Researcher: The target is the phosphocarrier protein HPr: MKTFQYEITDPIGIHARPAGQLVKTAKAFQSKVMVEYNGKQTEATRLMSVMGMGIRHGSVVTVTVEGPDEEAAAQQLQAFFRETL

The starting binder is a nanobody: QVQLVETGGGLVQPGGSLRLSCTASGFTFDDDLMHWVRQAPGKGLEWLSSILGFIDLKSYADSVKGRFTISRDNAKNTLYLQMNSLQPDDTAVYFCARQLGRSSPGPNSYWGQGTQVTVSS

This is the structural model for those sequences.
């Protein structure tokens, strides 16, 4: 299991476009990807759930990745947050 | 039929560079997730780098960050790995792989046959 935290720098937070990109990124892997914020947790592949979490500029999210490709998935997701959010 | 063919391996001295190529047939590089993986003698598979095609997003294992660069040329249907500052412990067979997501039917990935890289004086 791999886990990391990320502070959102996007001025709007996780809005429709980056949420869709996150979902597509997470779907590319065999591992299960969970996003946690403010006591709520959802699978990163569930677009409406991710958008409903209220993640905004300055939010610190916790991402947990578990599965057969978890090392590659965690590195790719860290790159995703860094480059997109 | 999906095929991946790696080329560009060989013998190189420590500190040297090589560029590996992986030419795909049976599919085109669009949104696909592609990897470079290696297997050193007597060891398991080690993931090195990935590129996620739909946003051209690259990632690297800590062991190769700053030395290796993944790239692609969609017009040539070819994935590349530029390897710099090679050391003897980079000696391995290098594979490219196409990975399918967990909701896809069939095999999780397609692999090439690999290309040997040997770093030695």
């Amino acid at each position: 299991m791999k886990t990391f935290q990320y502070e959102i720098t996007d001025p709007i937070g996780i809005h429709a476009r980056p949420a869709g990109q996150l979902v597509k990124t997470a779907k590319a892997f065999q591992s299960k990807v969970m996003v946690e914020y403010n006591g709520k947790q959802t699978e990163a592949t569930r677009l409406m759930s991710v958008m409903g979490m209220g993640i905004r500029h300055g939010s610190v999210v916790t991402v947990t990745v578990e599965g057969p490709d978890e090392e590659a998935a965690a590195q790719q997701l860290q790159a995703f947050f860094r480059e997109t959010l | 039929q999906v095929q991946l063919v790696e080329t560009g391996g060989g013998l190189v001295q420590p500190g040297g560079s090589l560029r590996l190529s992986c030419t795909a047939s049976g599919f085109t590089f669009d949104d696909d997730l592609m990897h470079w993986v290696r297997q050193a003698p007597g060891k398991g598979l080690e993931w090195l780098s990935s590129i996620l095609g739909f946003i051209d997003l690259k990632s690297y294992a800590d062991s190769v960050k700053g030395r290796f660069t993944i790239s692609r040329d969609n017009a040539k249907n070819t994935l590349y790995l530029q390897m710099n500052s090679l050391q003897p412990d980079d000696t391995a067979v290098y594979f490219c792989a196409r990975q399918l997501g967990r909701s896809s039917p069939g095999p999780n990935s397609y692999w090439g046959q690999g290309t040997q890289v040997t770093v030695s004086s």

Where does it sit?

Modeller: Mostly against two helical stretches of HPr, Gln21 to Ala28 and Glu71 to Glu83, and the adjoining loops. Numbering is sequential along each chain, with no antibody scheme. All structures and effects on binding here are computed predictions, not measurements.

In the binder's CDR1, Asp31 forms a salt bridge with target Lys24, and Leu33 rests on target Ala28 and Phe29. CDR2 spans both helices, and framework Trp47 lies against the second. CDR3 reaches target Gln30, Glu43 and Asp69.

Researcher: Each step is compared with the best design so far, the parent. What does I55N in CDR2 do?

Modeller: It ranks higher and becomes the parent. Binder Ile55 lies against target Phe80, whereas Asn55 only grazes that ring and target Thr25. Giving up a hydrophobic contact does not itself explain a gain, though a compact polar side chain may suit this part of the loop.

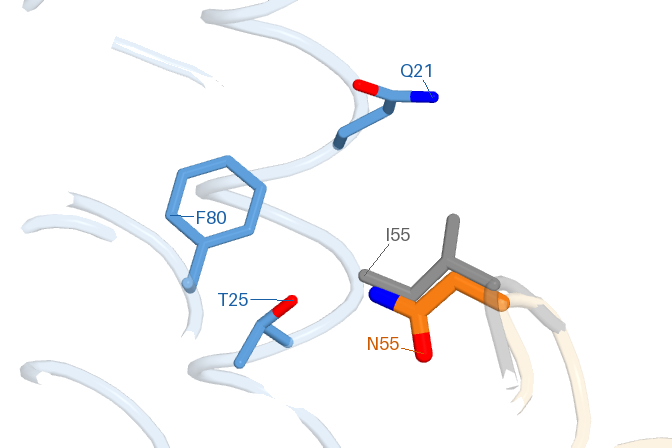
I55N near target Gln21, Thr25 and Phe80, with the old side chain gray, the new one orange and target residues blue. Throughout, dashed lines are the polar contacts of just the one model drawn; only those that persist from model to model count as bonds in the text.

Researcher: And S50Y, at the edge of CDR2?

Modeller: That is far inferior by the score. Binder Ser50 just brushes target Ala72 and Gln76, and with tyrosine there is no reliable placement of the nanobody. The ring probably needs more room than the helix leaves.

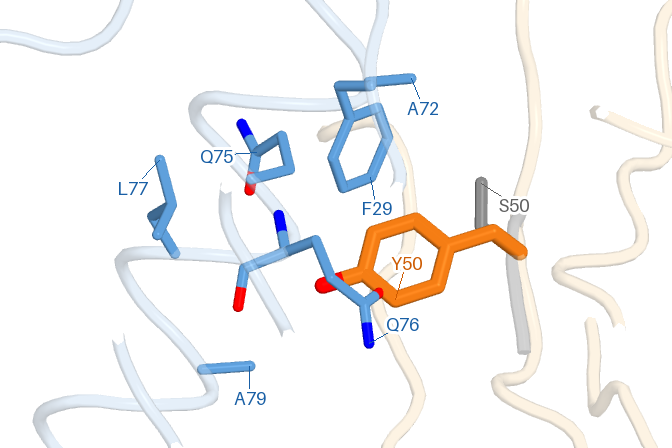
S50Y laid onto the parent's pose, near target Phe29, Ala72, Gln75 and Gln76.

Researcher: What about S59Q, at the other end of CDR2?

Modeller: It ranks far lower. Binder Ser59 fits against target Gln75 and Gln76 and hydrogen-bonds to the latter. Glutamine can also form hydrogen bonds, but the variant's pose is uncertain. Its longer side chain may not fit so close to the helix.

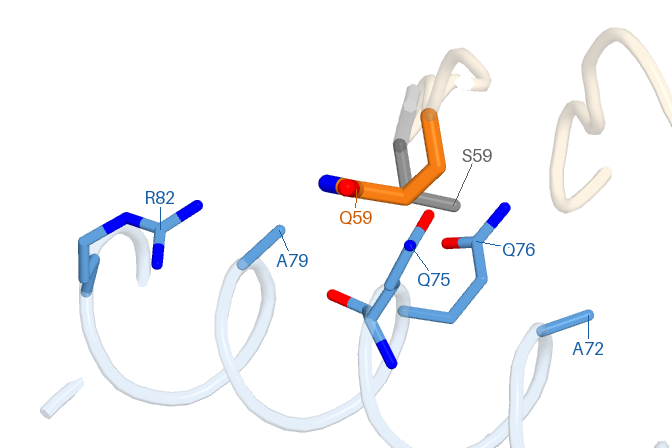
S59Q with target Gln75, Gln76 and Ala79.

Researcher: How does S50A compare?

Modeller: Lower than the parent, so serine stays. Binder Ala50 makes a backbone hydrogen bond to target Gln76, where serine has only light contact. Elsewhere, though, binder Leu33 loses target Ala28 and binder Phe54 loses target Gln21. Removing the hydroxyl may shift how the nanobody sits.

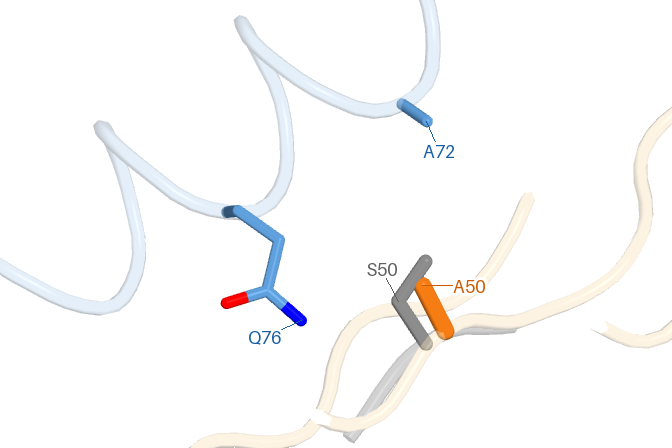
S50A beside target Ala72 and Gln76.

Researcher: In CDR1, what happens with L33I?

Modeller: The variant is inferior by the score. Binder Leu33 covers target Ala28 and Phe29, while isoleucine keeps only Phe29. A hydrogen bond appears between binder Lys65 and target Gln75 without making up the difference. Isoleucine is similarly hydrophobic but branches nearer the backbone, so shape seems to matter.

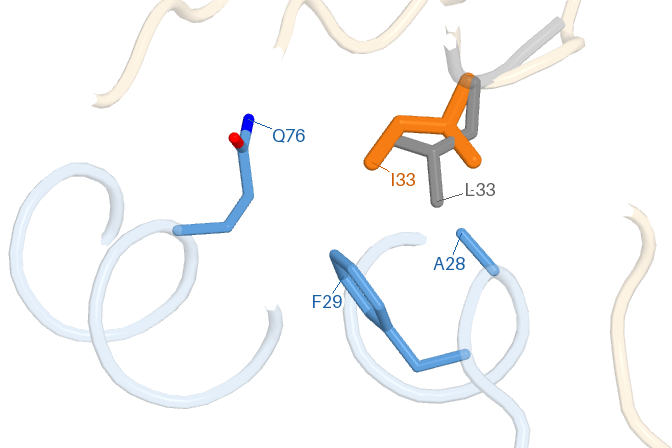
L33I with target Ala28, Phe29 and Gln76.

Researcher: And F54M in CDR2?

Modeller: It ranks much lower. The ring of binder Phe54 lies against target Gln21 and Lys24, and methionine yields no dependable pose. A flat, rigid ring may cover the carbon stems of those polar residues better than a flexible chain can.

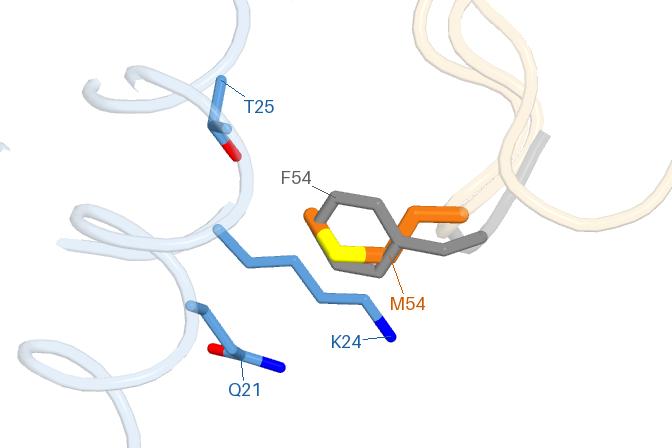
F54M near target Gln21, Lys24 and Thr25.

Researcher: What does F54E give at the same position?

Modeller: Another design inferior by the score, though by a smaller margin. Glutamate could in principle pair with target Lys24, but the complex is too uncertain to show any replacement for the ring's contacts. Both edits are consistent with a preference for an aromatic surface.

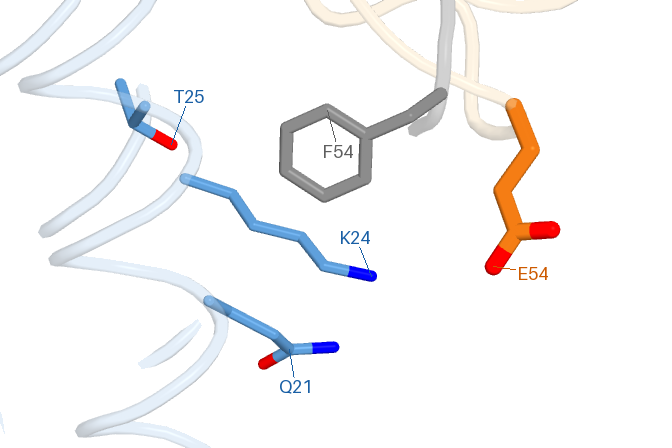
F54E near target Gln21, Lys24 and Thr25.

Researcher: Back in CDR1, how does L33K fare?

Modeller: It ranks far lower. Leucine's fit against target Ala28 and Phe29 gives way to an unresolved pose. A charged group is presumably costly on that nonpolar patch. Together with the isoleucine result, this suggests that both leucine's shape and its hydrophobicity count.

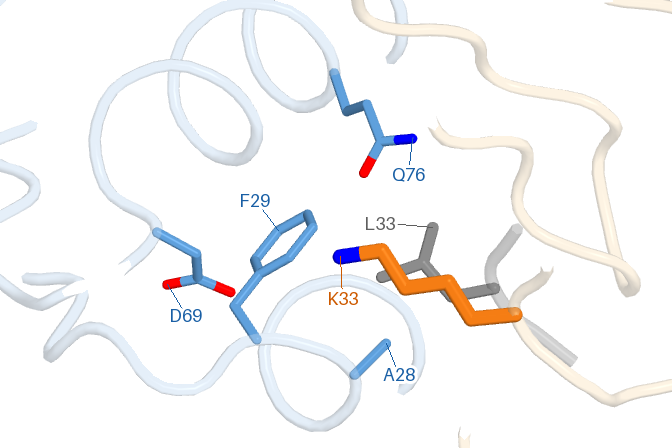
L33K with target Ala28, Phe29, Asp69 and Gln76.

Researcher: What about S103G in CDR3?

Modeller: This one is superior by the score and joins I55N in the parent. Neither serine nor glycine holds a lasting contact with HPr. However, neighbouring binder Arg102 gains a backbone-to-backbone hydrogen bond with target Lys27, and framework Lys65 gains a hydrogen bond to target Gln75. Glycine allows backbone angles that serine disfavors, which may let the loop settle against the target.

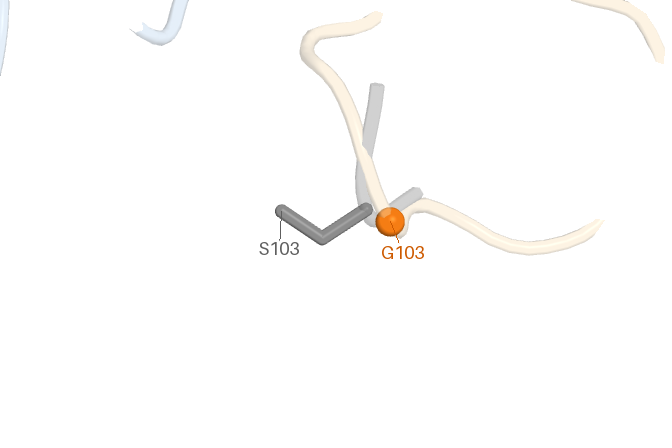
S103G, with no target residue close enough to be drawn.

Researcher: On that parent, what does N55Y do?

Modeller: It ranks much lower. Binder Asn55 only skims target Thr25 and Phe80. Tyrosine might seem a natural partner for that phenylalanine, yet the nanobody cannot be placed with confidence. Since asparagine also outranks isoleucine, the position may disfavor larger, more hydrophobic side chains.

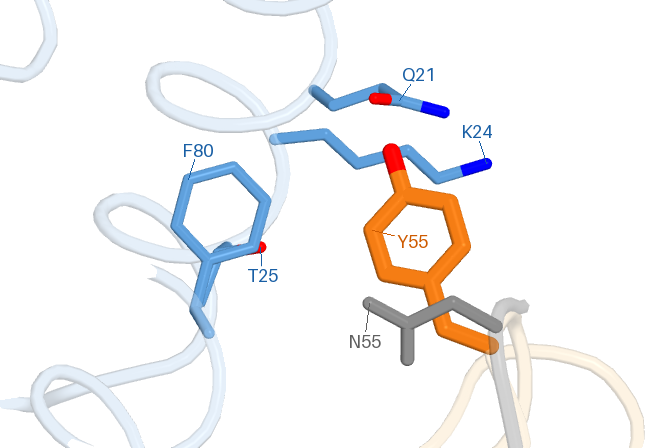
N55Y with target Gln21, Lys24, Thr25 and Phe80.

Researcher: And S59T in CDR2?

Modeller: Far inferior by the score. Threonine keeps serine's packing against target Gln75 and Gln76 and the hydrogen bond to Gln76, so the local contacts do not explain the drop.

Further away, the bonds from binder Lys65 to target Gln75 and from binder Arg102 to target Lys27 disappear. Arg102 instead bonds backbone to backbone with target Phe29, while binder Phe54 and Asn108 gain packing against target Thr25 and Gln30, respectively. The added methyl may nudge the whole interface into a less favorable arrangement.

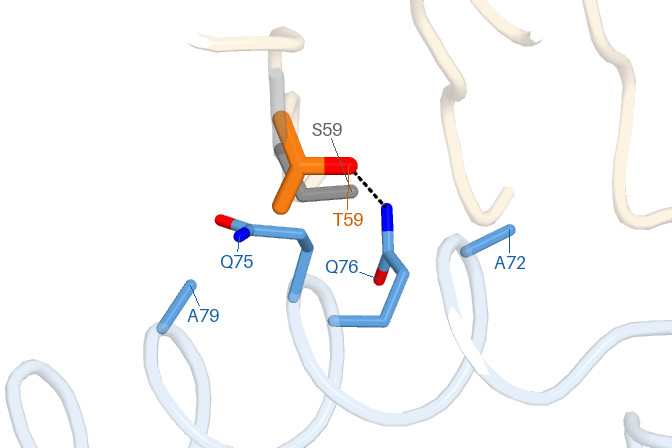
S59T beside target Ala72, Gln75, Gln76 and Ala79.

Researcher: What comes of R102P in CDR3?

Modeller: It ranks about level, and the parent is kept. Binder Arg102 has the backbone bond with target Lys27, lies against target Phe29 and Gln30, forms a salt bridge with target Glu43 and hydrogen-bonds to target Thr45. Proline retains only the Gln30 packing. The contacts do not explain the tie, but proline's rigidity might offset the losses by steadying the loop.

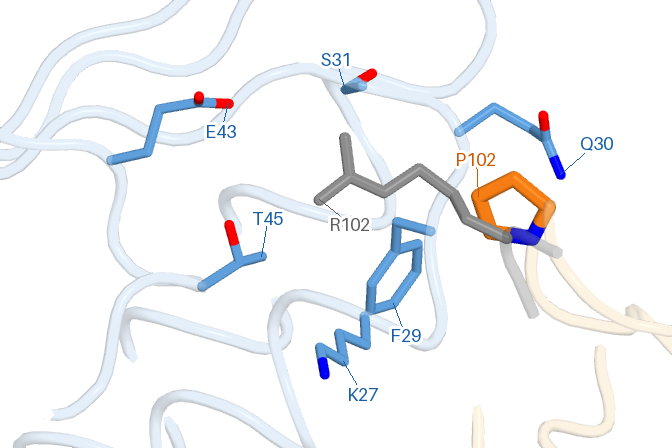
R102P with target Lys27, Phe29, Gln30, Glu43 and Thr45.

Researcher: How about L57M in CDR2?

Modeller: That step ranks far lower. Binder Leu57 nestles against target Ala79, Phe80 and Glu83, with a backbone hydrogen bond to target Gln76. With methionine, no trustworthy pose emerges. This patch probably suits leucine's compact, branched end, and hydrophobicity alone seems insufficient.

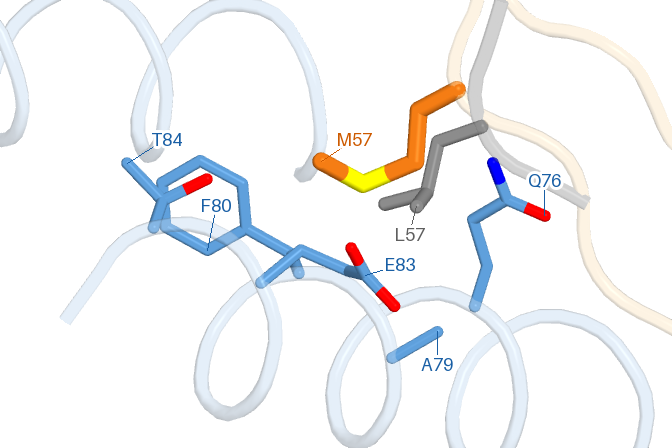
L57M near target Gln76, Ala79, Phe80 and Glu83.

Researcher: Returning to CDR3, what about R102H?

Modeller: Histidine is inferior by the score. It keeps the backbone bond with target Lys27 but loses arginine's other contacts, including the salt bridge to target Glu43. Shorter and mostly uncharged, it may lack arginine's reach without offering proline's backbone restraint.

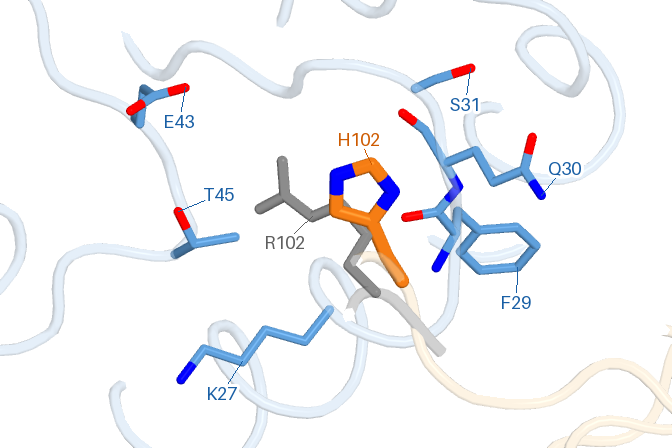
R102H with target Lys27, Phe29, Gln30, Glu43 and Thr45.

Researcher: And N108I, further along CDR3?

Modeller: It ranks higher and is carried forward. In the parent, binder Asn108 makes only glancing contact with target Gln30, whereas isoleucine packs against it, plausibly along its nonpolar stem. Binder Arg102 also gives up its own Gln30 packing and gains hydrogen bonds to the backbone of target Phe29 and Ser31, which may contribute.

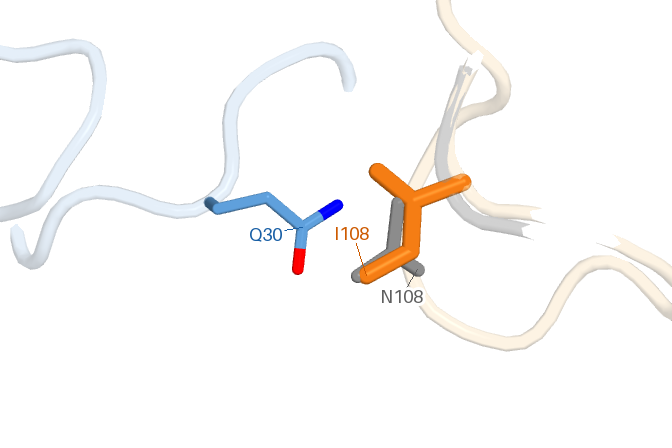
N108I beside target Gln30.

Researcher: What does S59H do in CDR2?

Modeller: By the score it is greatly inferior. Serine's close fit to target Gln75 and Gln76 is replaced by an uncertain complex. Glutamine, threonine and histidine can all hydrogen-bond, but all are larger than serine, so limited space is the likeliest common reason.

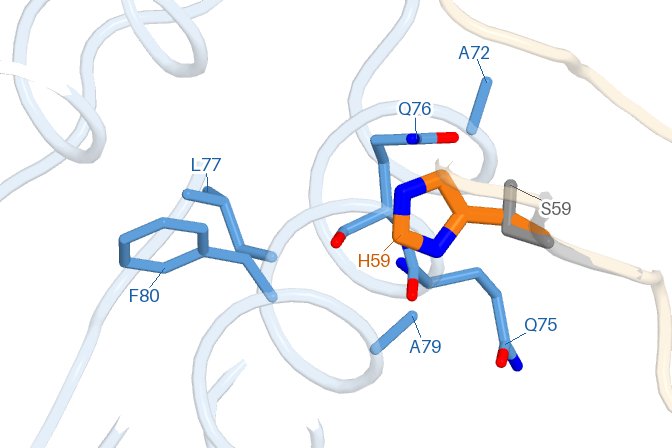
S59H laid onto the parent's pose, near target Gln75, Gln76 and Ala79.

Researcher: And R102N in CDR3?

Modeller: It ranks far lower. Asparagine preserves the backbone bond with target Lys27, but loses the salt bridge to target Glu43 and the bonds to the backbone of target Phe29 and Ser31. Like histidine, it is probably too short to replace arginine and cannot stiffen the loop as proline might.

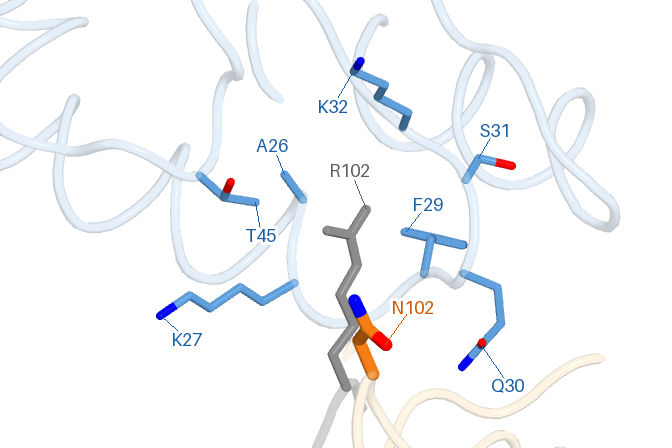
R102N with target Lys27, Phe29, Gln30 and Ser31.

Researcher: Which design ranks highest overall?

Modeller: The one carrying I55N, S103G and N108I, which is far superior to the start by the score and has a confidently predicted interface: QVQLVETGGGLVQPGGSLRLSCTASGFTFDDDLMHWVRQAPGKGLEWLSSILGFNDLKSYADSVKGRFTISRDNAKNTLYLQMNSLQPDDTAVYFCARQLGRGSPGPISYWGQGTQVTVSS

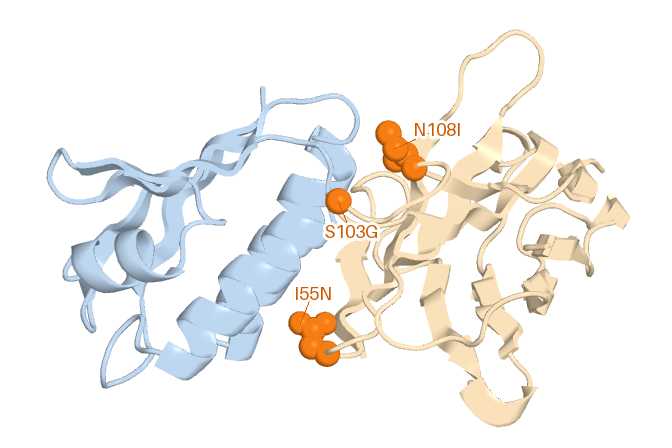
The whole final complex, with HPr pale blue, the nanobody pale orange and the side chains that differ from the start as orange spheres.

Researcher: So what does this target want from a binder?

Modeller: The predictions favor closely fitted side chains against its helices: binder Leu33 on target Ala28 and Phe29, aromatic Phe54 on target Gln21 and Lys24, and Leu57 on target Ala79, Phe80 and Glu83. Near target Gln76, they favor small serines at binder positions 50 and 59. Binder Asp31, Trp47, Leu52 and Gln99 also make contacts, and framework Asp62 and Lys65 hydrogen-bond to target Gln75, but no edit tests these.

Elsewhere in the binder, they favor compact, polar asparagine at 55, glycine at 103 and isoleucine at 108 against target Gln30. Arginine at 102 reaches target Glu43 and the nearby backbone, although proline ranks about level in the parent where it is tried.

They disfavor extra bulk at 59, tyrosine at 50 or 55, alanine at 50, lysine at 33, glutamate at 54, and histidine or asparagine at 102. Even the hydrophobic swaps at 33, 54 and 57 rank lower, so predicted binding appears to depend on side-chain shape as well as chemical class.